# Editing a nanobody against a YgiT-type zinc finger protein

The nanobody covers a surface of strands and loops on a YgiT-type zinc finger protein. Its CDR3 loop pairs with an exposed strand edge near two glutamates, while its framework and other loops meet a target loop bearing methionine, isoleucine and tryptophan.

Target sequence: MQRKRKNMMDTCIWCKNSKLRDGETDIEVNIAGEVVIFPGIKCKICPECGEKYYDADSEQQKHIDEITHRLHTHYKSLHLRRKLSRSGDSLLLRIPRDVEREYGLNENIEVEISAYDKKKIIIEVV

Starting nanobody: EVQLVESGGGLVQPGGSLRLSCAASGSTSNIRGSAWYRQAPGKGRELVAGIKKDGNTGYADSVKGRFTISRDNAKNTLYLQMNSLRPEDTAVYYCAFFKRSLHVGFSFSYWGQGTLVTVSS

All structures and outcomes here come from a structural model, so they are plausible predictions that no experiment has checked. Residues are numbered sequentially along each chain, without an antibody scheme. Each variant edits the incumbent, the best nanobody so far.

## 1. Positions 106 and 109

Binder F106 rests against target I27, K52 and Y54, and binder S109 hydrogen-bonds to the backbone of target Y54 and A56. What follows from F to L at position 106 with S to W at position 109?

Result: The variant ranks worse and cannot be placed confidently. Losing the serine hydroxyl's bond to target Y54 may contribute.

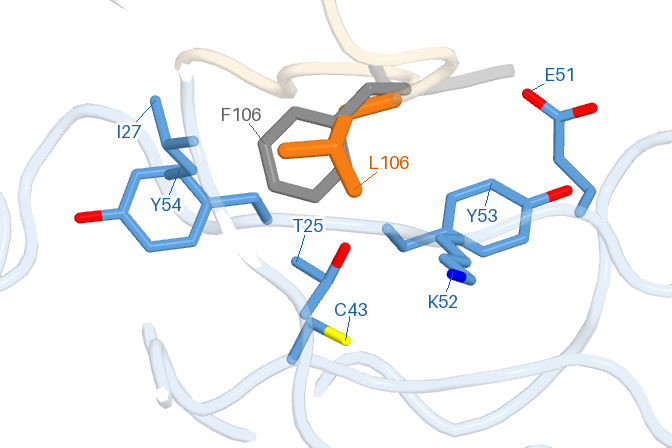
F to L at position 106 near target I27, K52 and Y54, with the old side chain gray, the new one orange and target residues blue. Only one of the repeated predictions is pictured each time, with dashes for its possible hydrogen bonds; a bond that most other predictions lack is treated as absent in the text.

## 2. Positions 32 and 108

Binder R32 touches target W14 and forms a salt bridge with E51, while binder F108 covers target Y54 and A56. How does R to W at position 32 fare with F to E at position 108?

Result: This is expected to be a much weaker binder. Its contacts are uncertain, but it gives up a charge pair and puts an acid at a nonpolar contact, both plausible costs.

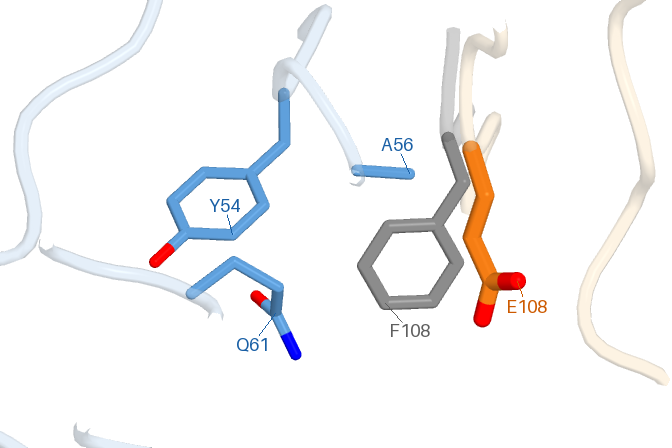
F to E at position 108, overlaid on the incumbent's pose beside target Y54, A56 and Q61.

## 3. Positions 33 and 35

In CDR1, G33 grazes target I13 and W14, and A35 sits against target I13. What happens with G to E at position 33 and A to Y at position 35?

Result: By the model, binding is less likely. No reliable arrangement emerges, though larger side chains may crowd target I13.

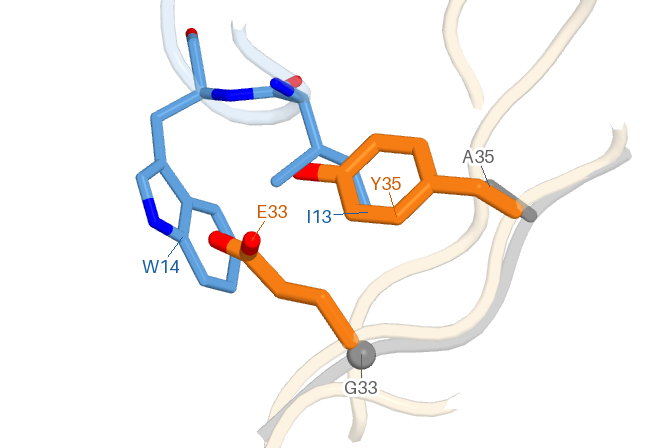
G to E at position 33 and A to Y at position 35, overlaid on the incumbent's pose beside target I13 and W14.

## 4. Positions 98 and 108

Binder F98 nestles among target M9, I13 and Y53, and binder F108 meets target Y54 and A56. What about F to Y at position 98 with F to R at position 108?

Result: The pair ranks worse, with its placement unresolved. Both edits add polar groups where hydrophobic packing may be preferred.

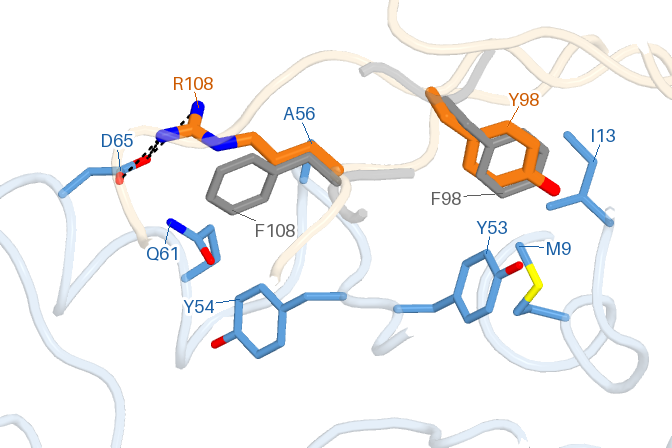
F to Y at position 98 and F to R at position 108, with target M9, I13, Y53, Y54 and A56.

## 5. Positions 32 and 109

Binder R32 engages target W14 and E51, and binder S109 bonds to target Y54 and A56. What comes of R to L at position 32 with S to L at position 109?

Result: Binding is predicted to be much weaker. The geometry is uncertain, but leucine can supply neither the salt bridge nor the hydroxyl bond, which may explain the drop.

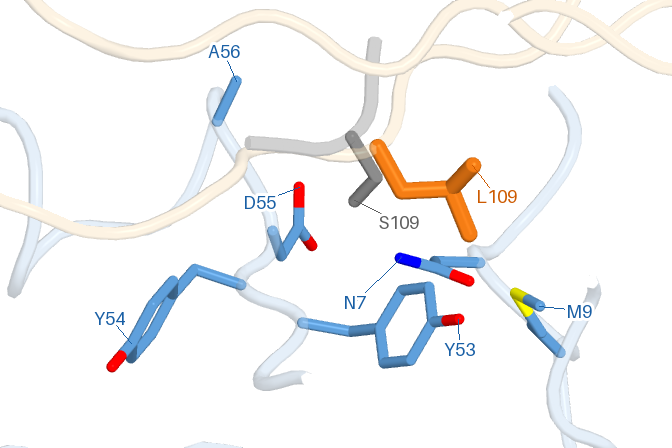
S to L at position 109 near target M9, Y54 and A56.

## 6. Position 109

Binder S109 holds the backbone of target Y54 through both its main chain and its hydroxyl. What does S to W at position 109 do alone?

Result: It ranks worse, so this edit is unfavorable even without the leucine of variant 1. No dependable pose shows why, but a bulky ring could disturb the strand pairing.

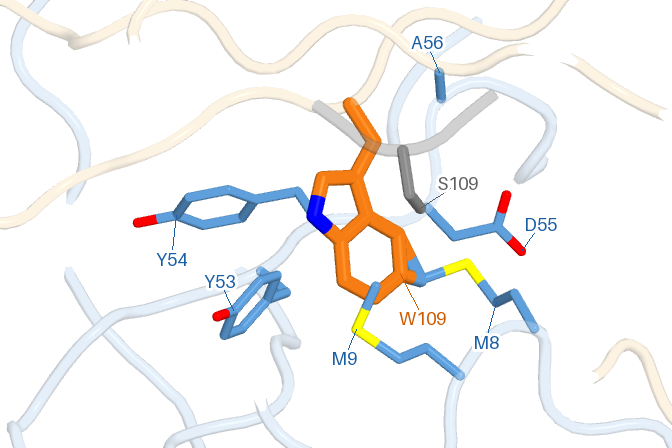
S to W at position 109 near target M8, M9, Y54 and A56.

## 7. Positions 32 and 106

Binder R32 contacts target W14 and E51, and binder F106 contacts target I27, K52 and Y54. How do R to Y at position 32 and F to W at position 106 compare?

Result: A weaker binder is expected, with no trustworthy contacts to inspect. The lost charge or the larger ring at 106 could be responsible.

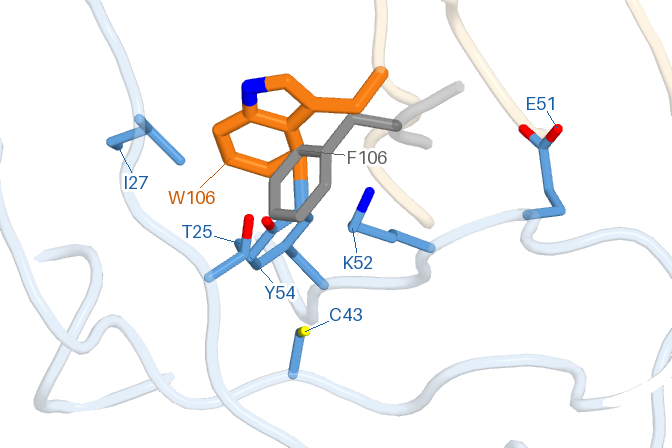
F to W at position 106 among target I27, K52 and Y54.

## 8. Positions 98 and 107

Binder F98 touches target M9, I13 and Y53. Binder S107 hydrogen-bonds to target E51, lies against Y53 and pairs with the backbone of K52 and Y54. What follows from F to I at position 98 and S to R at position 107?

Result: The variant ranks far worse, and its position is doubtful. Isoleucine may underfill the hydrophobic patch, or arginine may crowd the paired strands.

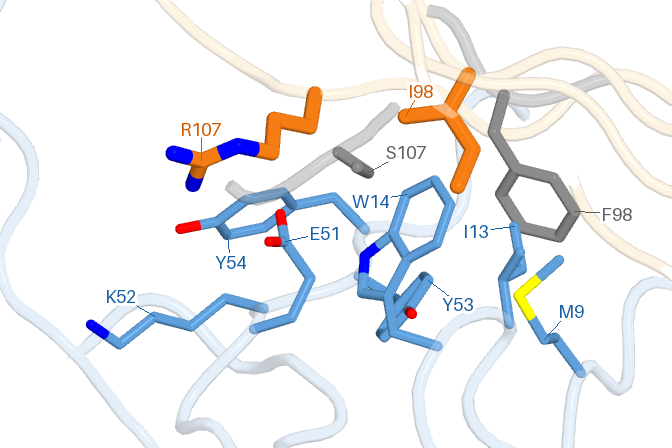
F to I at position 98 and S to R at position 107, with target M9, I13, E51 and Y53.

## 9. Positions 34 and 108

Binder S34 brushes target I13, while binder F108 lies on target Y54 and A56. What happens with S to R at position 34 and F to Y at position 108?

Result: The model finds binding less likely and settles on no clear pose. Arginine's bulk or tyrosine's hydroxyl might be hard to accommodate.

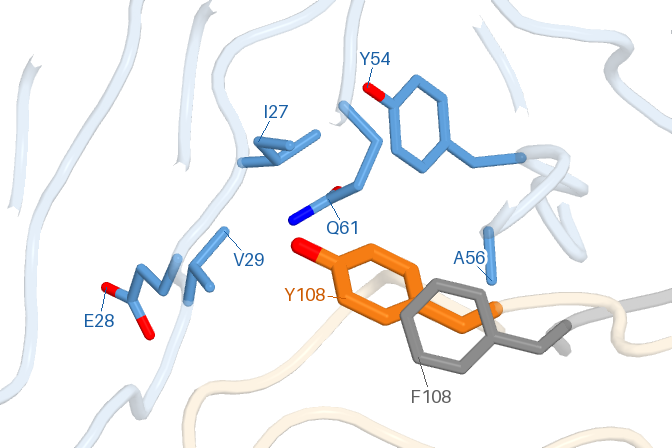
F to Y at position 108 near target I27, Y54 and A56.

## 10. Positions 52 and 103

Binder K52 leans on target W14, and binder H103 on target E28. How does K to F at position 52 fare with H to N at position 103?

Result: A much weaker binder is predicted. Without a reliable structure, the contacts cannot explain why.

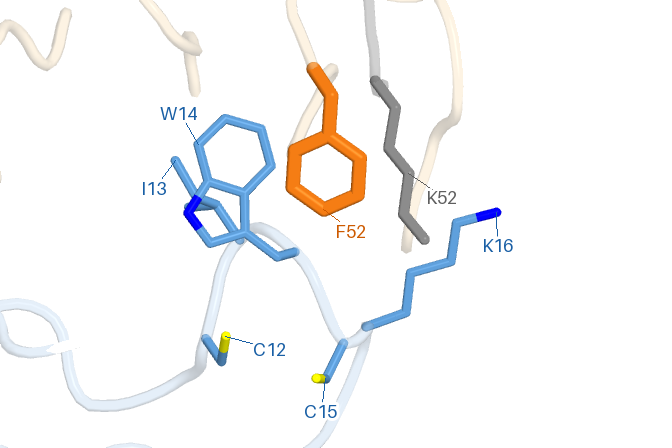
K to F at binder position 52 beside target I13, W14 and K16.

## 11. Positions 33 and 110

Binder G33 only skims target I13 and W14, and binder Y110 touches target A56. What about G to S at position 33 with Y to D at position 110?

Result: This ranks worse, with uncertain contacts. One possibility is that aspartate loses the ring's packing and is repelled by target D55 or D57.

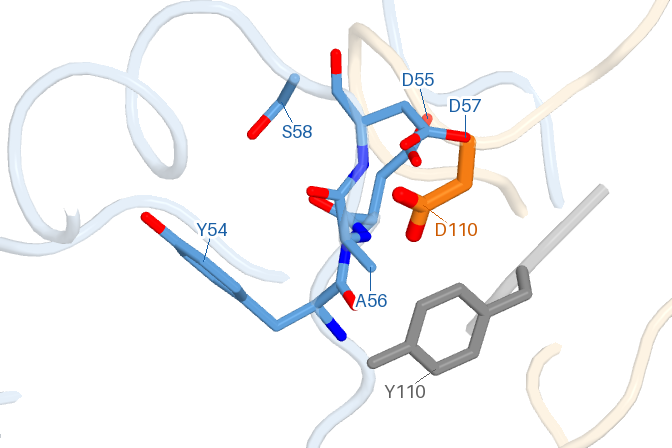
Y to D at position 110, overlaid on the incumbent's pose near target D55, A56 and D57.

## 12. Positions 52 and 109

Binder K52 meets target W14, and binder S109 pairs with target Y54 and A56. What do K to R at position 52 and S to T at position 109 do?

Result: By the model, the variant is less likely to bind, so the starting design remains the incumbent. Its placement is unclear, but since charge and hydroxyl are kept, shape may matter.

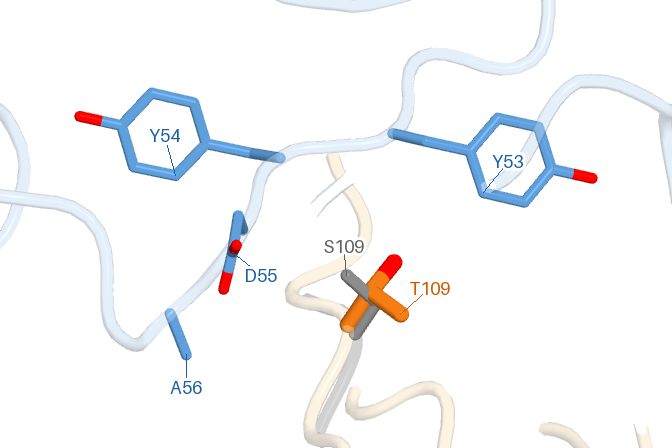
S to T at position 109 beside target Y54, D55 and A56.

## 13. Position 103

In CDR3, H103 rests against target E28. What is the effect of H to R at position 103?

Result: The variant ranks better and becomes the incumbent. R103 forms a salt bridge with target E28, although binder S107 loses a backbone hydrogen bond to target E51. Arginine is longer and more reliably charged than histidine, which probably suits the acidic partner.

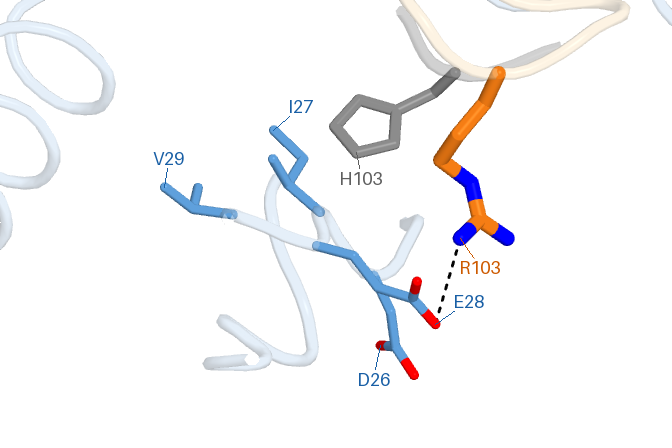
H to R at position 103 near target D26, I27 and E28.

## 14. Positions 106 and 107

Binder F106 now touches target T25, I27, K52 and Y54, while binder S107 bonds to target E51, K52 and Y54. What comes of F to A at position 106 with S to N at position 107?

Result: Much weaker binding is expected, and no firm pose emerges. Alanine may offer too little packing, or asparagine may fit poorly against the strand.

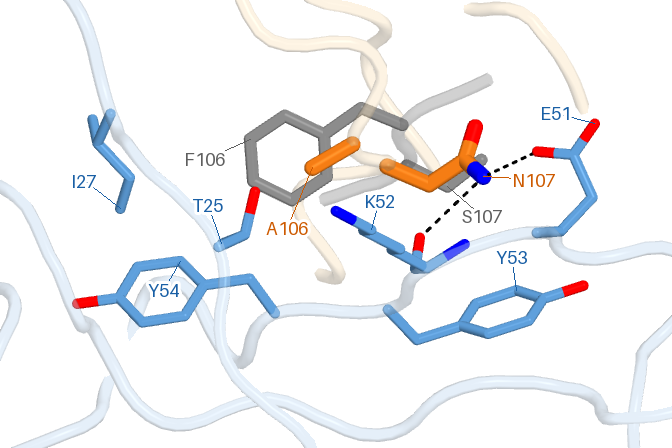
F to A at position 106 and S to N at position 107, with target I27, E51, K52 and Y54.

## 15. Positions 35 and 107

Binder A35 abuts target I13, and binder S107 lies along target E51 to Y54. How do A to L at position 35 and S to Y at position 107 fare?

Result: They rank far worse. The new contacts are unresolved, but both edits enlarge small interface residues, which suggests crowding.

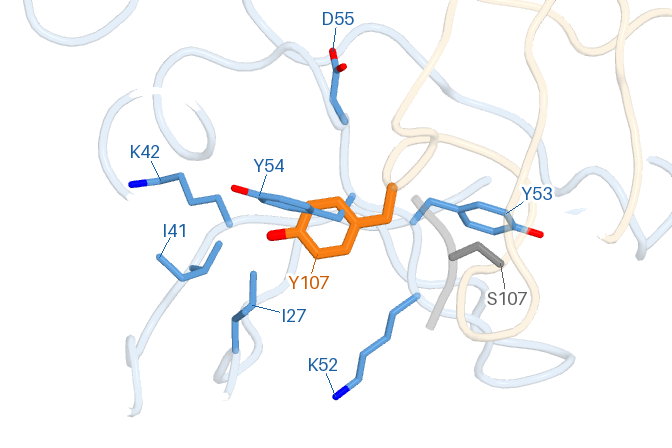
S to Y at position 107, overlaid on the incumbent's pose near target K52, Y53 and Y54.

## 16. Positions 58 and 106

In CDR2, G58 has no consistent contact with the target, whereas binder F106 touches target T25, I27, K52 and Y54. What follows from G to N at position 58 with F to V at position 106?

Result: This is expected to be a much stronger binder, and both edits join R103 in the incumbent. N58 hydrogen-bonds to the backbone of target I13, while V106 keeps contact with target K52. Binder F108 now reaches target I27, the backbone of binder W111 bonds to target D57, and binder E1 no longer sits near that like charge. The added bond and valine's preference for strands may both help, but their contributions cannot be separated.

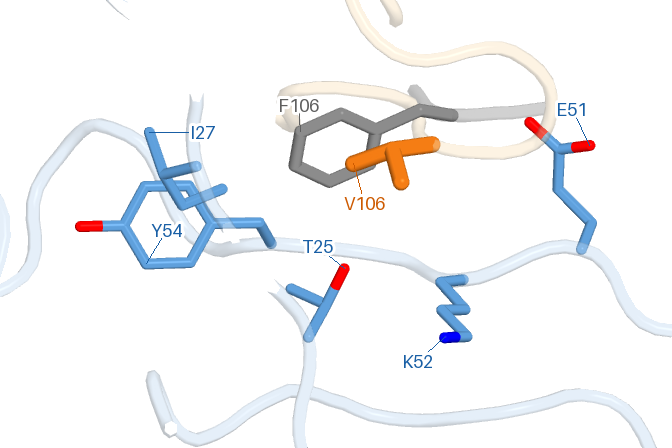
F to V at position 106 among target T25, I27, K52 and Y54.

## 17. Positions 104 and 107

Binder V104 makes no lasting target contact, while binder S107 bonds to target E51, K52 and Y54 and touches Y53. What happens with V to S at position 104 and S to T at position 107?

Result: The model finds binding more likely, and both edits are kept. S104 hydrogen-bonds to the backbone of target E28. T107 preserves serine's contacts and adds packing against target E51, plausibly through its extra methyl group. Either edit could account for the gain.

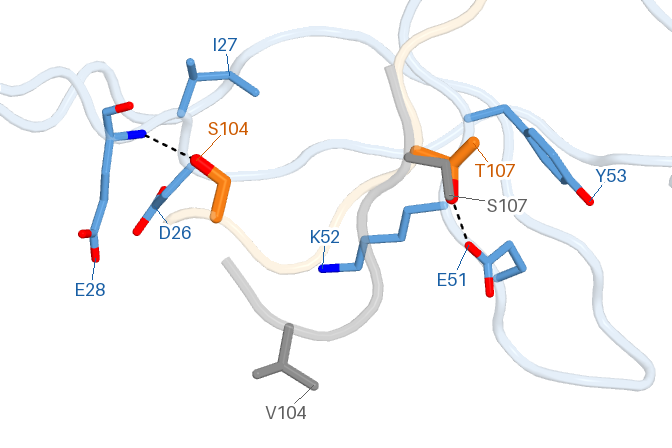
V to S at position 104 and S to T at position 107, with target E28, E51, K52 and Y53.

## What this target wants

The best design is variant 17, which carries N58, R103, S104, V106 and T107 and ranks far better than the start.

Final nanobody: EVQLVESGGGLVQPGGSLRLSCAASGSTSNIRGSAWYRQAPGKGRELVAGIKKDGNTNYADSVKGRFTISRDNAKNTLYLQMNSLRPEDTAVYYCAFFKRSLRSGVTFSYWGQGTLVTVSS

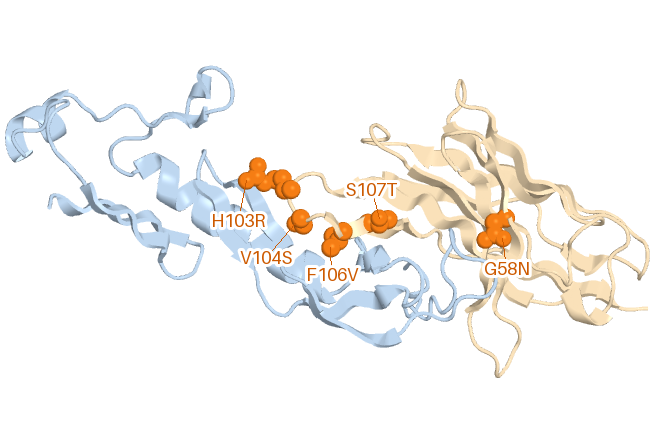
The final complex, with the target pale blue, the binder pale orange and side chains that differ from the start as orange spheres.

In this confidently modelled interface, binder R100 and D61 also form salt bridges with target E51 and K16, respectively. Arginine at 103 ranks better when introduced alone, but its bridge to target E28 is not among the final contacts.

The predictions favor a CDR3 that pairs with the backbone of target K52, Y54 and A56, using small hydroxyl side chains: threonine or serine at 107 and serine at 109. Binder F98, F108, Y110 and W111 supply aromatic packing, while binder A35, Y37, R45 and L47 hold the target loop from M8 to I13. Binder R32 and K52 cover target W14, with R32 also pairing with target E51. Side chains that bond to the target backbone, N58 and S104, are favored alongside V106 and T107, respectively.

The predictions disfavor tryptophan at 109. Less certainly, because those edits come in pairs, they also argue against bulk at 35 or 107, losing the positive charge at 32, and replacing the rings at 108 or 110 with charged side chains.